Student: Which surface of the target, a bacterial protein annotated as calpastatin, does this 94-residue helical minibinder cover?

The target sequence is MTNNNSYQDLYNLQRFVDAQEKVYKTVIDELKNAKKSSHWMWFIFPQINGLGKTSTSIFYSIKSIQEAKQYINHDLLGKRLKECVTILLTIEETSSEKIFGFPDCMKLKSSLTLFSEISDSDSIFYQGLNKFFRGSKDEKTLQILSTLER

The starting binder is MASIREIRRLARRAERLLRLLERGIDTPEVRREVEEFFREAERIAERFMSEEFLRGFREKRRRARSMEDKKDVLEFVLDGLETKLRMLEQEERR

Predicted starting complex, target first:
């Protein structure tokens, strides 16, 4: 079994798959009802490393632009992230704070900023920023990204 | 400025308490310090944080039974305080 590493999860994206496995149906239900009421923000809307100081925030943070690209191109994780954002774009509620509460609403902004920066300029991630944040991006996320190797 | 300093001081206190709990240090003194922290966190949240944050804090605190639950409350507070600091520091630079 020496080639177990030939299929390489270089960024341990499995940590997201594992975290989502038991809760993803609940995530979808809560988003469709425009109210997050359980714990899943860090691993459904991941954000760039350097924003939070808790062990949970660090564990689920995206560490590089390459990891973010692997995340969005992942058959499961990328599909799920796009599904979640699509639901947010279709519901009538426009207040991220009413849906997510504070500080989770700001985690949404940070996550949408991250993925918009590695996607096309009219991506669903930027559409999310327009709907919930008037097109404003998370400046700290942009600052961190500017220091990372492309 | 006074809000930033108070929030930062409380965040550093949360970090210290979390480090103790992550190391498994659960003495009567640490339990007392955690409860004192929650009382101060409520006062700070009433002055500087949103009504949604304050409601979330109160609900989590009310439901917390174990020290593991209290770690969760500490993480929630620290996360909110750090997020608020980033917003305030960004506004200061503009």
């Amino acid at each position: 079994m020496t080639n177990n590493n030939s299929y390489q999860d270089l960024y341990n994206l499995q940590r997201f798959v594992d975290a989502q496995e038991k809760v993803y149906k609940t995530v979808i239900d809560e988003l469709k009802n425009a109210k997050k009421s359980s714990h899943w923000m860090w691993f459904i809307f991941p954000q760039i490393n350097g924003l939070g100081k808790t062990s949970t925030s660090i564990f689920y943070s995206i560490k590089s632009i390459q990891e973010a690209k692997q995340y969005i191109n992942h058959d499961l994780l990328g599909k799920r992230l796009k599904e979640c954002v699509t639901i947010l774009l279709t519901i009538e509620e426009t207040s991220s704070e009413k849906i997510f509460g504070f500080p989770d609403c700001m985690k949404l902004k940070s996550s949408l900023t991250l993925f918009s920066e590695i996607s096309d300029s009219d991506s669903i991630f930027y559409q999310g920023l327009n709907k919930f944040f008037r097109g404003s991006k998370d400046e700290k996320t942009l600052q961190i990204l500017s220091t990372l190797e492309r | 400025m006074a809000s930033i300093r108070e929030i930062r001081r409380l965040a550093r206190r949360a970090e210290r308490l979390l480090r103790l709990l992550e190391r498994g240090i659960d003495t009567p003194e640490v339990r007392r310090e955690v409860e004192e922290f929650f009382r101060e966190a409520e006062r700070i949240a009433e002055r500087f944080m949103s009504e949604e944050f304050l409601r979330g804090f109160r609900e989590k605190r009310r439901r917390a039974r174990s020290m593991e639950d209290k770690k969760d409350v500490l993480e929630f507070v620290l996360d909110g305080l750090e997020t608020k600091l980033r917003m305030l520091e960004q506004e200061e630079r503009r």

Tutor: It covers a patch of helices and loops. The target presents nonpolar Leu51, Phe102, Pro103 and Met106, polar His39, Thr54 and Ser55, and charged residues including Lys53, Glu97, Asp104, Lys107, Glu139 and Lys140. The binder meets them mostly with its fourth helix. All structures and effects on binding here are computed, and none has been measured.

Student: Taking the starting design as the incumbent, is the D79M variant a stronger binder?

Tutor: No, it is predicted to be far weaker. The binder's Asp79, on helix 4, forms a salt bridge with the target's Lys107, despite lying near the like-charged Asp104. Methionine cannot make that bridge, which may explain the loss, but the variant has no reliable modelled placement from which to read new contacts.

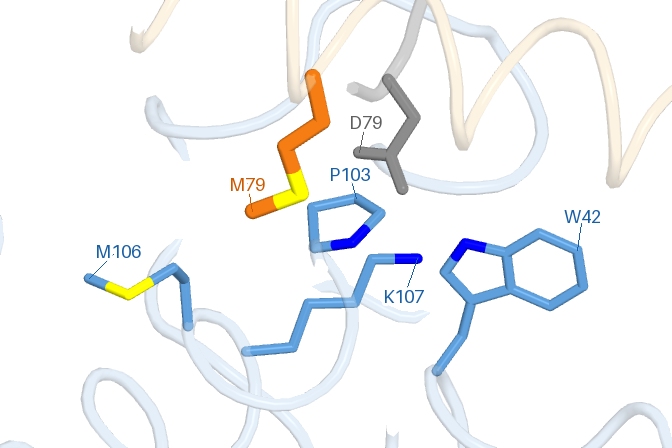
D79M is shown near the target's Trp42, Pro103, Met106 and Lys107, with the old side chain gray, the new one orange and target residues blue. Dashes in these pictures mark polar contacts in a single prediction; a bond that most other predictions lack is treated as absent in the text.

Student: Could T83H cost the binder some of its grip?

Tutor: Yes, the predicted grip loosens greatly. The binder's Thr83, a turn further along helix 4, rests against the target's Phe102, Pro103 and Met106. With histidine, the way the proteins fit together becomes uncertain. Its ring is probably too bulky for the spot.

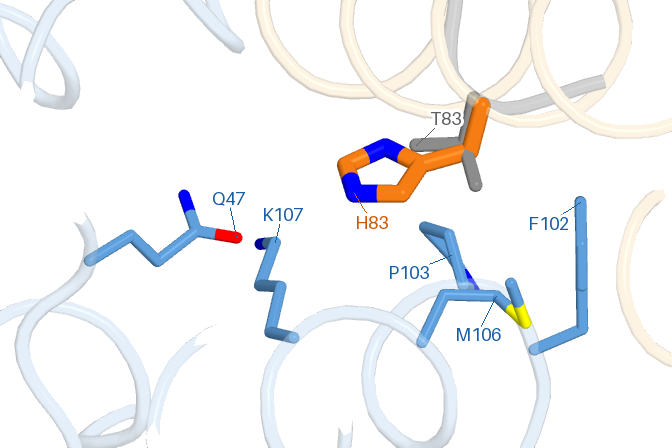
T83H is shown with the target's Phe102, Pro103 and Met106.

Student: Could E15M weaken the interaction?

Tutor: Unlikely; it should strengthen it, according to the predictions. On helix 1, the binder's Glu15 pairs with the charge of the target's Lys53, whereas Met15 lies against that lysine. Lysine has a long hydrocarbon stem, and covering it may be worth more than this salt bridge. The variant becomes the incumbent.

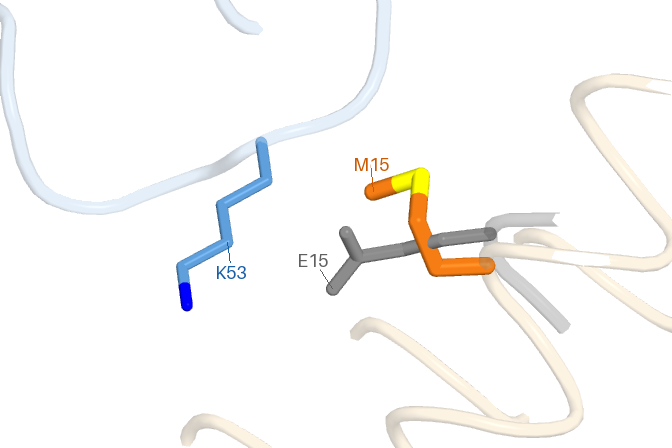
E15M is shown beside the target's Lys53.

Student: What is the impact of adding M87L on binding strength?

Tutor: Predicted binding strength increases. In the incumbent, Met87 on helix 4 touches the target's Phe102 and Met106, and leucine touches the same residues, so the contacts alone don't explain the gain. Being less flexible, leucine may give up less freedom on binding. It joins Met15 in the incumbent.

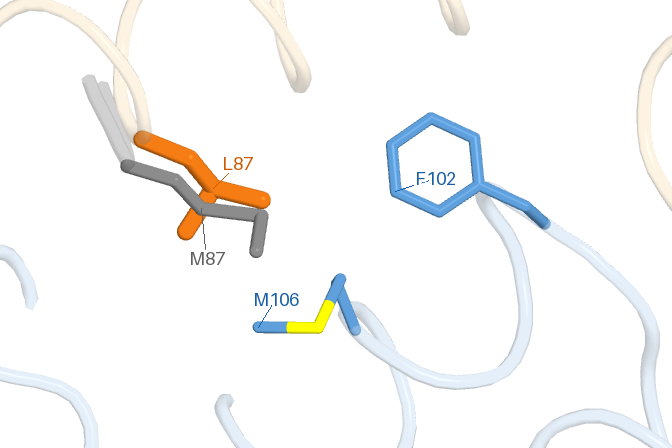
M87L is shown with the target's Phe102 and Met106.

Student: How would F76H change the interaction?

Tutor: It likely wouldn't change it, as modelled. Either ring at this helix 4 position only grazes the target's Phe102 and Pro103, so histidine seems an adequate stand-in. Elsewhere, the binder's Glu82 loses its salt bridge to the target's Lys53, and the binder's Glu52 goes from packing against the target's Glu97 to an unfavorable proximity of like charges, without evident net cost. The incumbent keeps Phe76.

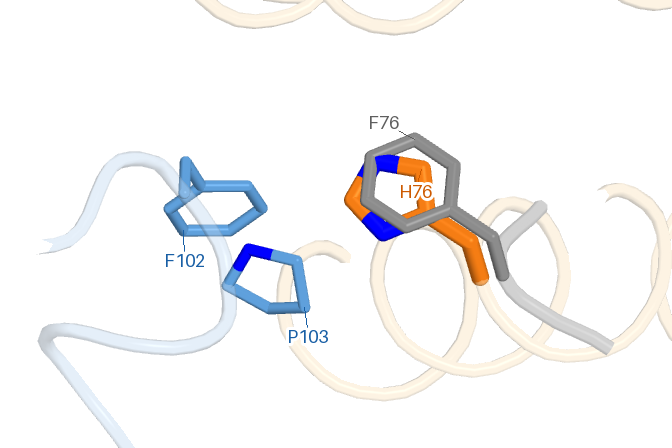
F76H is shown near the target's Phe102 and Pro103.

Student: Is the S50P variant a stronger binder?

Tutor: Yes, it is predicted to be stronger. The binder's Ser50, in the loop before helix 3, hydrogen-bonds to the target's Glu97. Proline gives that up and settles against the target's Phe102. Its nonpolar ring suits an aromatic neighbor and may also stiffen the loop. The incumbent now carries E15M/S50P/M87L.

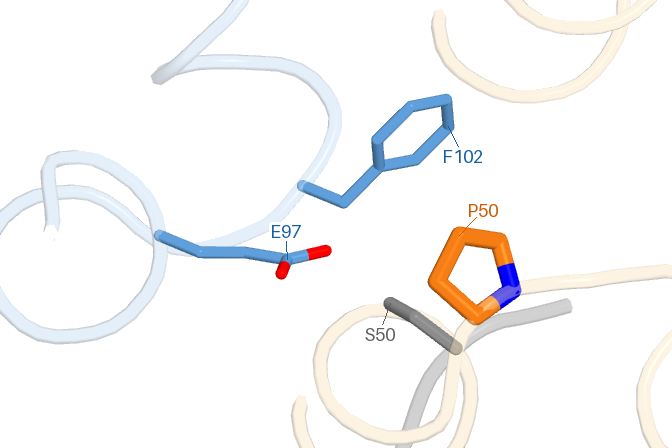
S50P is shown with the target's Glu97 and Phe102.

Student: Could R63K loosen the binder's hold?

Tutor: No, the predicted hold stays about as before. Neither arginine nor lysine at this helix 3 position makes lasting contact with the target, and the positive charge is preserved. Arg63 stays.

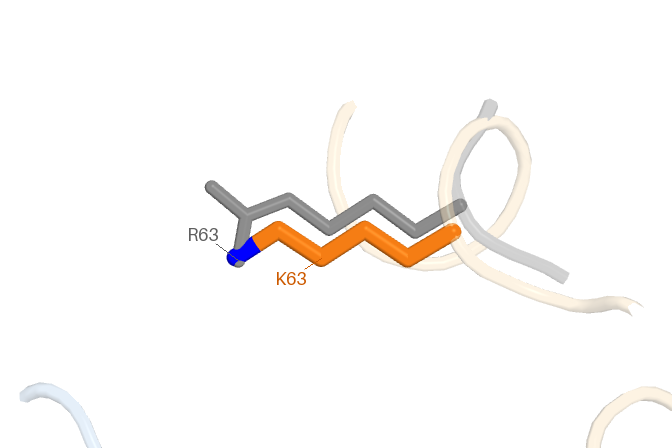
R63K is shown with no target residue close enough to draw.

Student: Could E82V weaken the interaction?

Tutor: Unlikely; the computed interaction stays similar. The binder's Glu82, on helix 4, both leans on the target's Lys53 and forms a salt bridge with it. Valine keeps only the packing, while the binder's Leu78 also comes against that lysine. The bridge seems dispensable, perhaps because nonpolar contact compensates. With no clear gain, the incumbent keeps Glu82.

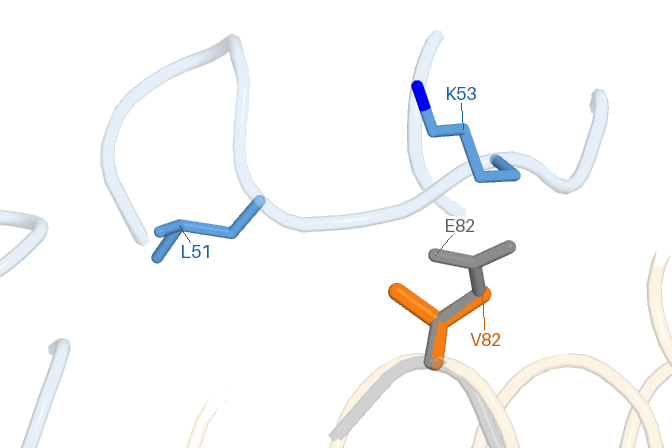
E82V is shown with the target's Leu51 and Lys53.

Student: What does D79Q do to binding strength?

Tutor: Predicted binding strength decreases. In the incumbent, Asp79 touches the target's Pro103 as well as pairing with Lys107. Glutamine instead meets the target's Trp42 and hydrogen-bonds to Lys107. It removes the like-charge pairing with Asp104, but a neutral hydrogen bond apparently cannot replace the salt bridge. Asp79 stays.

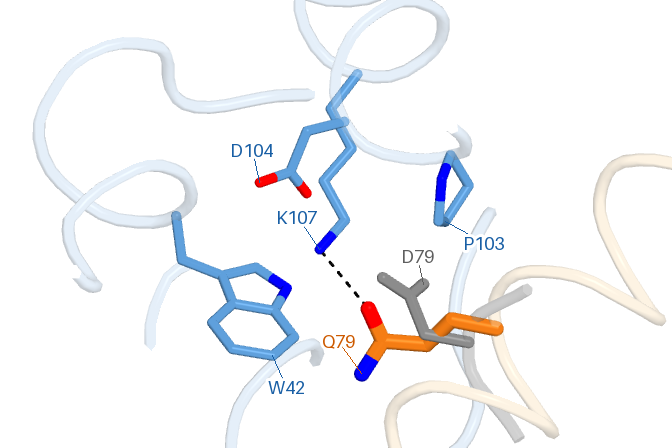
D79Q is shown among the target's Trp42, Pro103, Asp104 and Lys107.

Student: How would R86Y change the interaction?

Tutor: It is predicted to weaken it. From helix 4, the binder's Arg86 hydrogen-bonds to the backbone of the target's Leu51 and lies against Leu51 and Lys140. Tyrosine still touches Lys140 and bonds to its backbone, and the binder's Asp79 gains contact with the target's Trp42. The link to Leu51 disappears, however, which plausibly accounts for the loss. Arg86 stays.

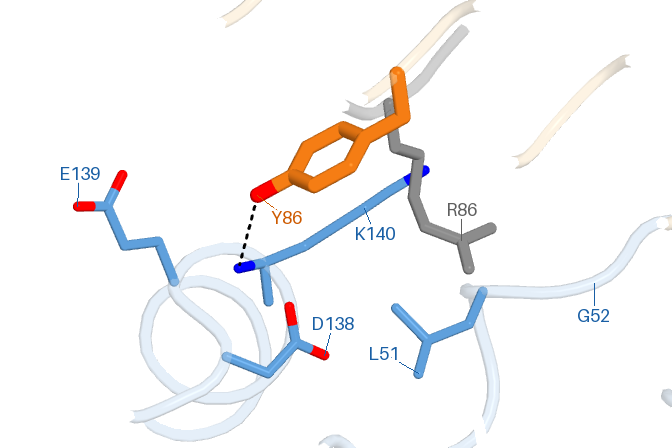
R86Y is shown with the target's Leu51, Glu139 and Lys140.

Student: Does D79L make a stronger binder?

Tutor: No, the prediction is a much weaker one, so the incumbent stands. Leucine reaches the target's Trp42 but gives up aspartate's contacts with Pro103 and Lys107. The binder's Glu82 also loses its bridge to the target's Lys53, and the binder's Arg86 its packing against the target's Leu51. Methionine and leucine both fare worse than glutamine here, suggesting that Lys107 needs a polar partner, preferably a charged one.

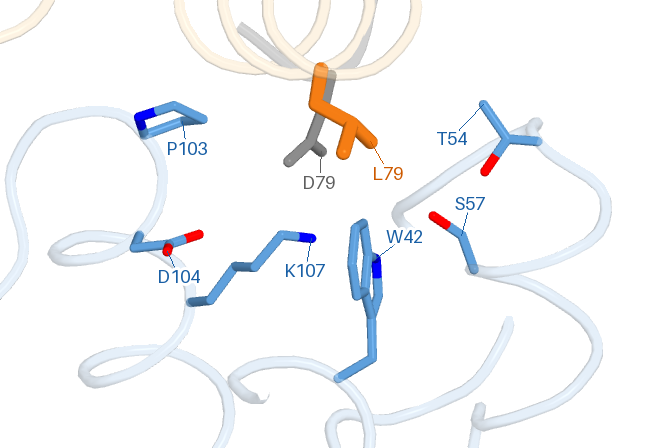
D79L is shown among the target's Trp42, Pro103, Asp104 and Lys107.

Student: Could E82R cost the binder some grip?

Tutor: Yes, the modelled grip loosens. Arginine still lies against the target's Lys53, but puts a positive charge where glutamate offers a negative one. The binder's Leu78 also loses touch with the target's Thr54. Since neutral valine is tolerated, repulsion is a likelier cause than the missing bridge. Glu82 stays.

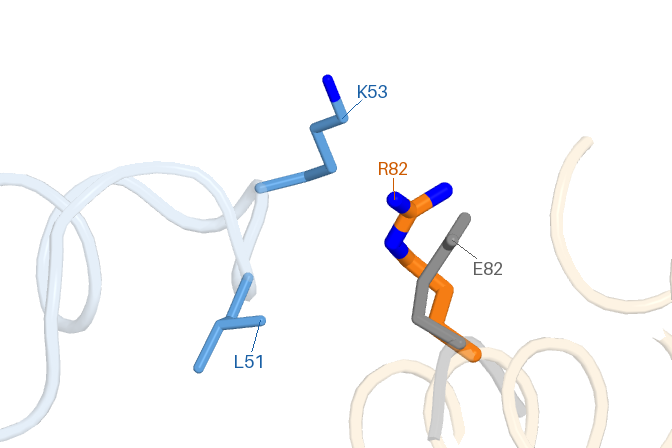
E82R is shown with the target's Leu51 and Lys53.

Student: Could R86V weaken the interaction?

Tutor: Yes, the predictions say it likely does. Valine makes no sustained target contact, forfeiting arginine's hold on the target's Leu51 and Lys140. The binder's Lys60 also loses its hydrogen bond to the target's His39, although the binder's Asp79 picks up the target's Trp42. As with tyrosine, arginine's reach to Leu51 seems to be missed, and the incumbent is unchanged.

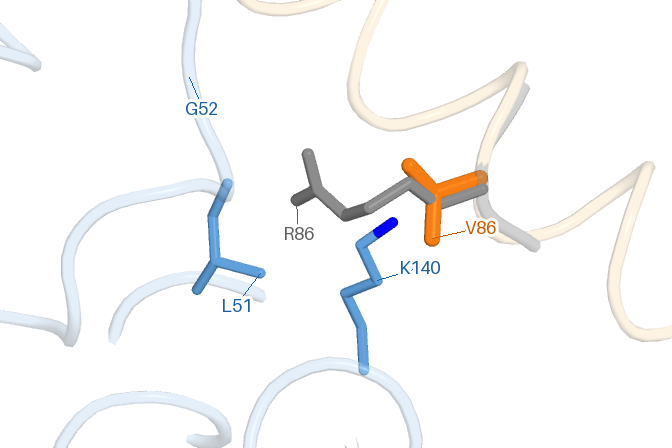
R86V is shown with the target's Leu51, Gly52 and Lys140.

Student: What is the impact of F76V on binding strength?

Tutor: Computed binding strength decreases. In the current incumbent, Phe76 rests on the target's Pro103. Valine loses this and only brushes the target's His39, while the binder's Asp79 again meets the target's Trp42. Given that histidine is tolerated, this position may need the size or flat shape of a ring. Phe76 stays.

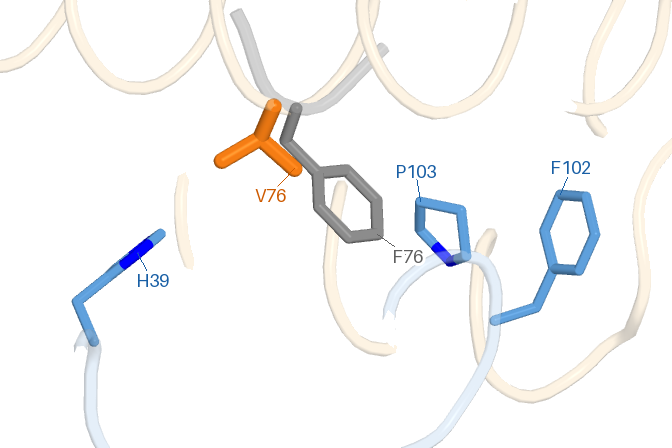
F76V is shown near the target's His39, Phe102 and Pro103.

Student: How would T83L change the interaction?

Tutor: It is expected to weaken it sharply. Leucine touches the target's Phe102, Pro103 and Met106, just as threonine does, but the binder's Glu52, Lys60 and Leu78 lose their respective contacts with the target's Gly101, His39 and Thr54. Like histidine, leucine is larger than threonine and may wedge the surfaces apart. Thr83 stays.

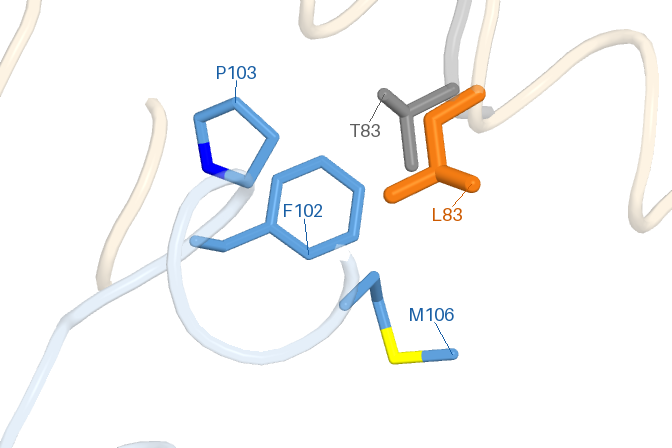
T83L is shown with the target's Phe102, Pro103 and Met106.

Student: Which design is best overall?

Tutor: The one carrying E15M/S50P/M87L, which is predicted to bind far better than the start, with a confidently modelled interface.

Its sequence is MASIREIRRLARRAMRLLRLLERGIDTPEVRREVEEFFREAERIAERFMPEEFLRGFREKRRRARSMEDKKDVLEFVLDGLETKLRLLEQEERR

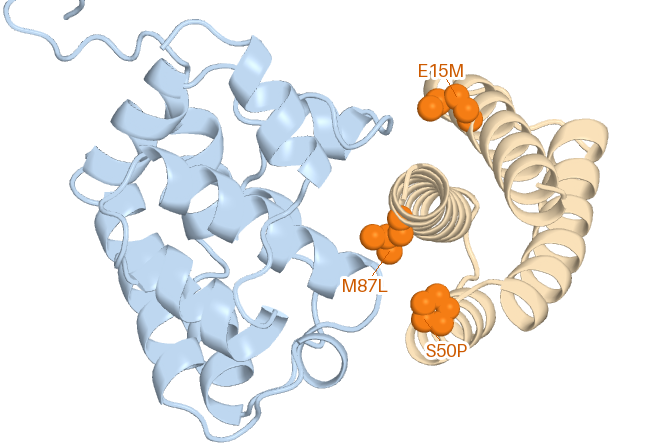
The final complex is shown with the target pale blue, the binder pale orange and the mutated side chains as orange spheres.

Student: So what does this target want from a binder?

Tutor: The predictions favor close nonpolar packing around the target's Phe102 and Pro103, supplied by the binder's Met49, Pro50, Phe53 and Leu87, with a ring at position 76 and a compact threonine at 83. They also favor aspartate at binder position 79, facing the target's Lys107, and arginine at 86, reaching the backbone of the target's Leu51. Beside the target's Lys53, they prefer methionine at binder position 15 and accept glutamate or valine at 82.

The changes to avoid in the binder, by these predictions, are added bulk at 83, a neutral and especially a nonpolar side chain at 79, a positive charge at 82, a small side chain at 76, and replacements at 86 that lose the link to the target's Leu51.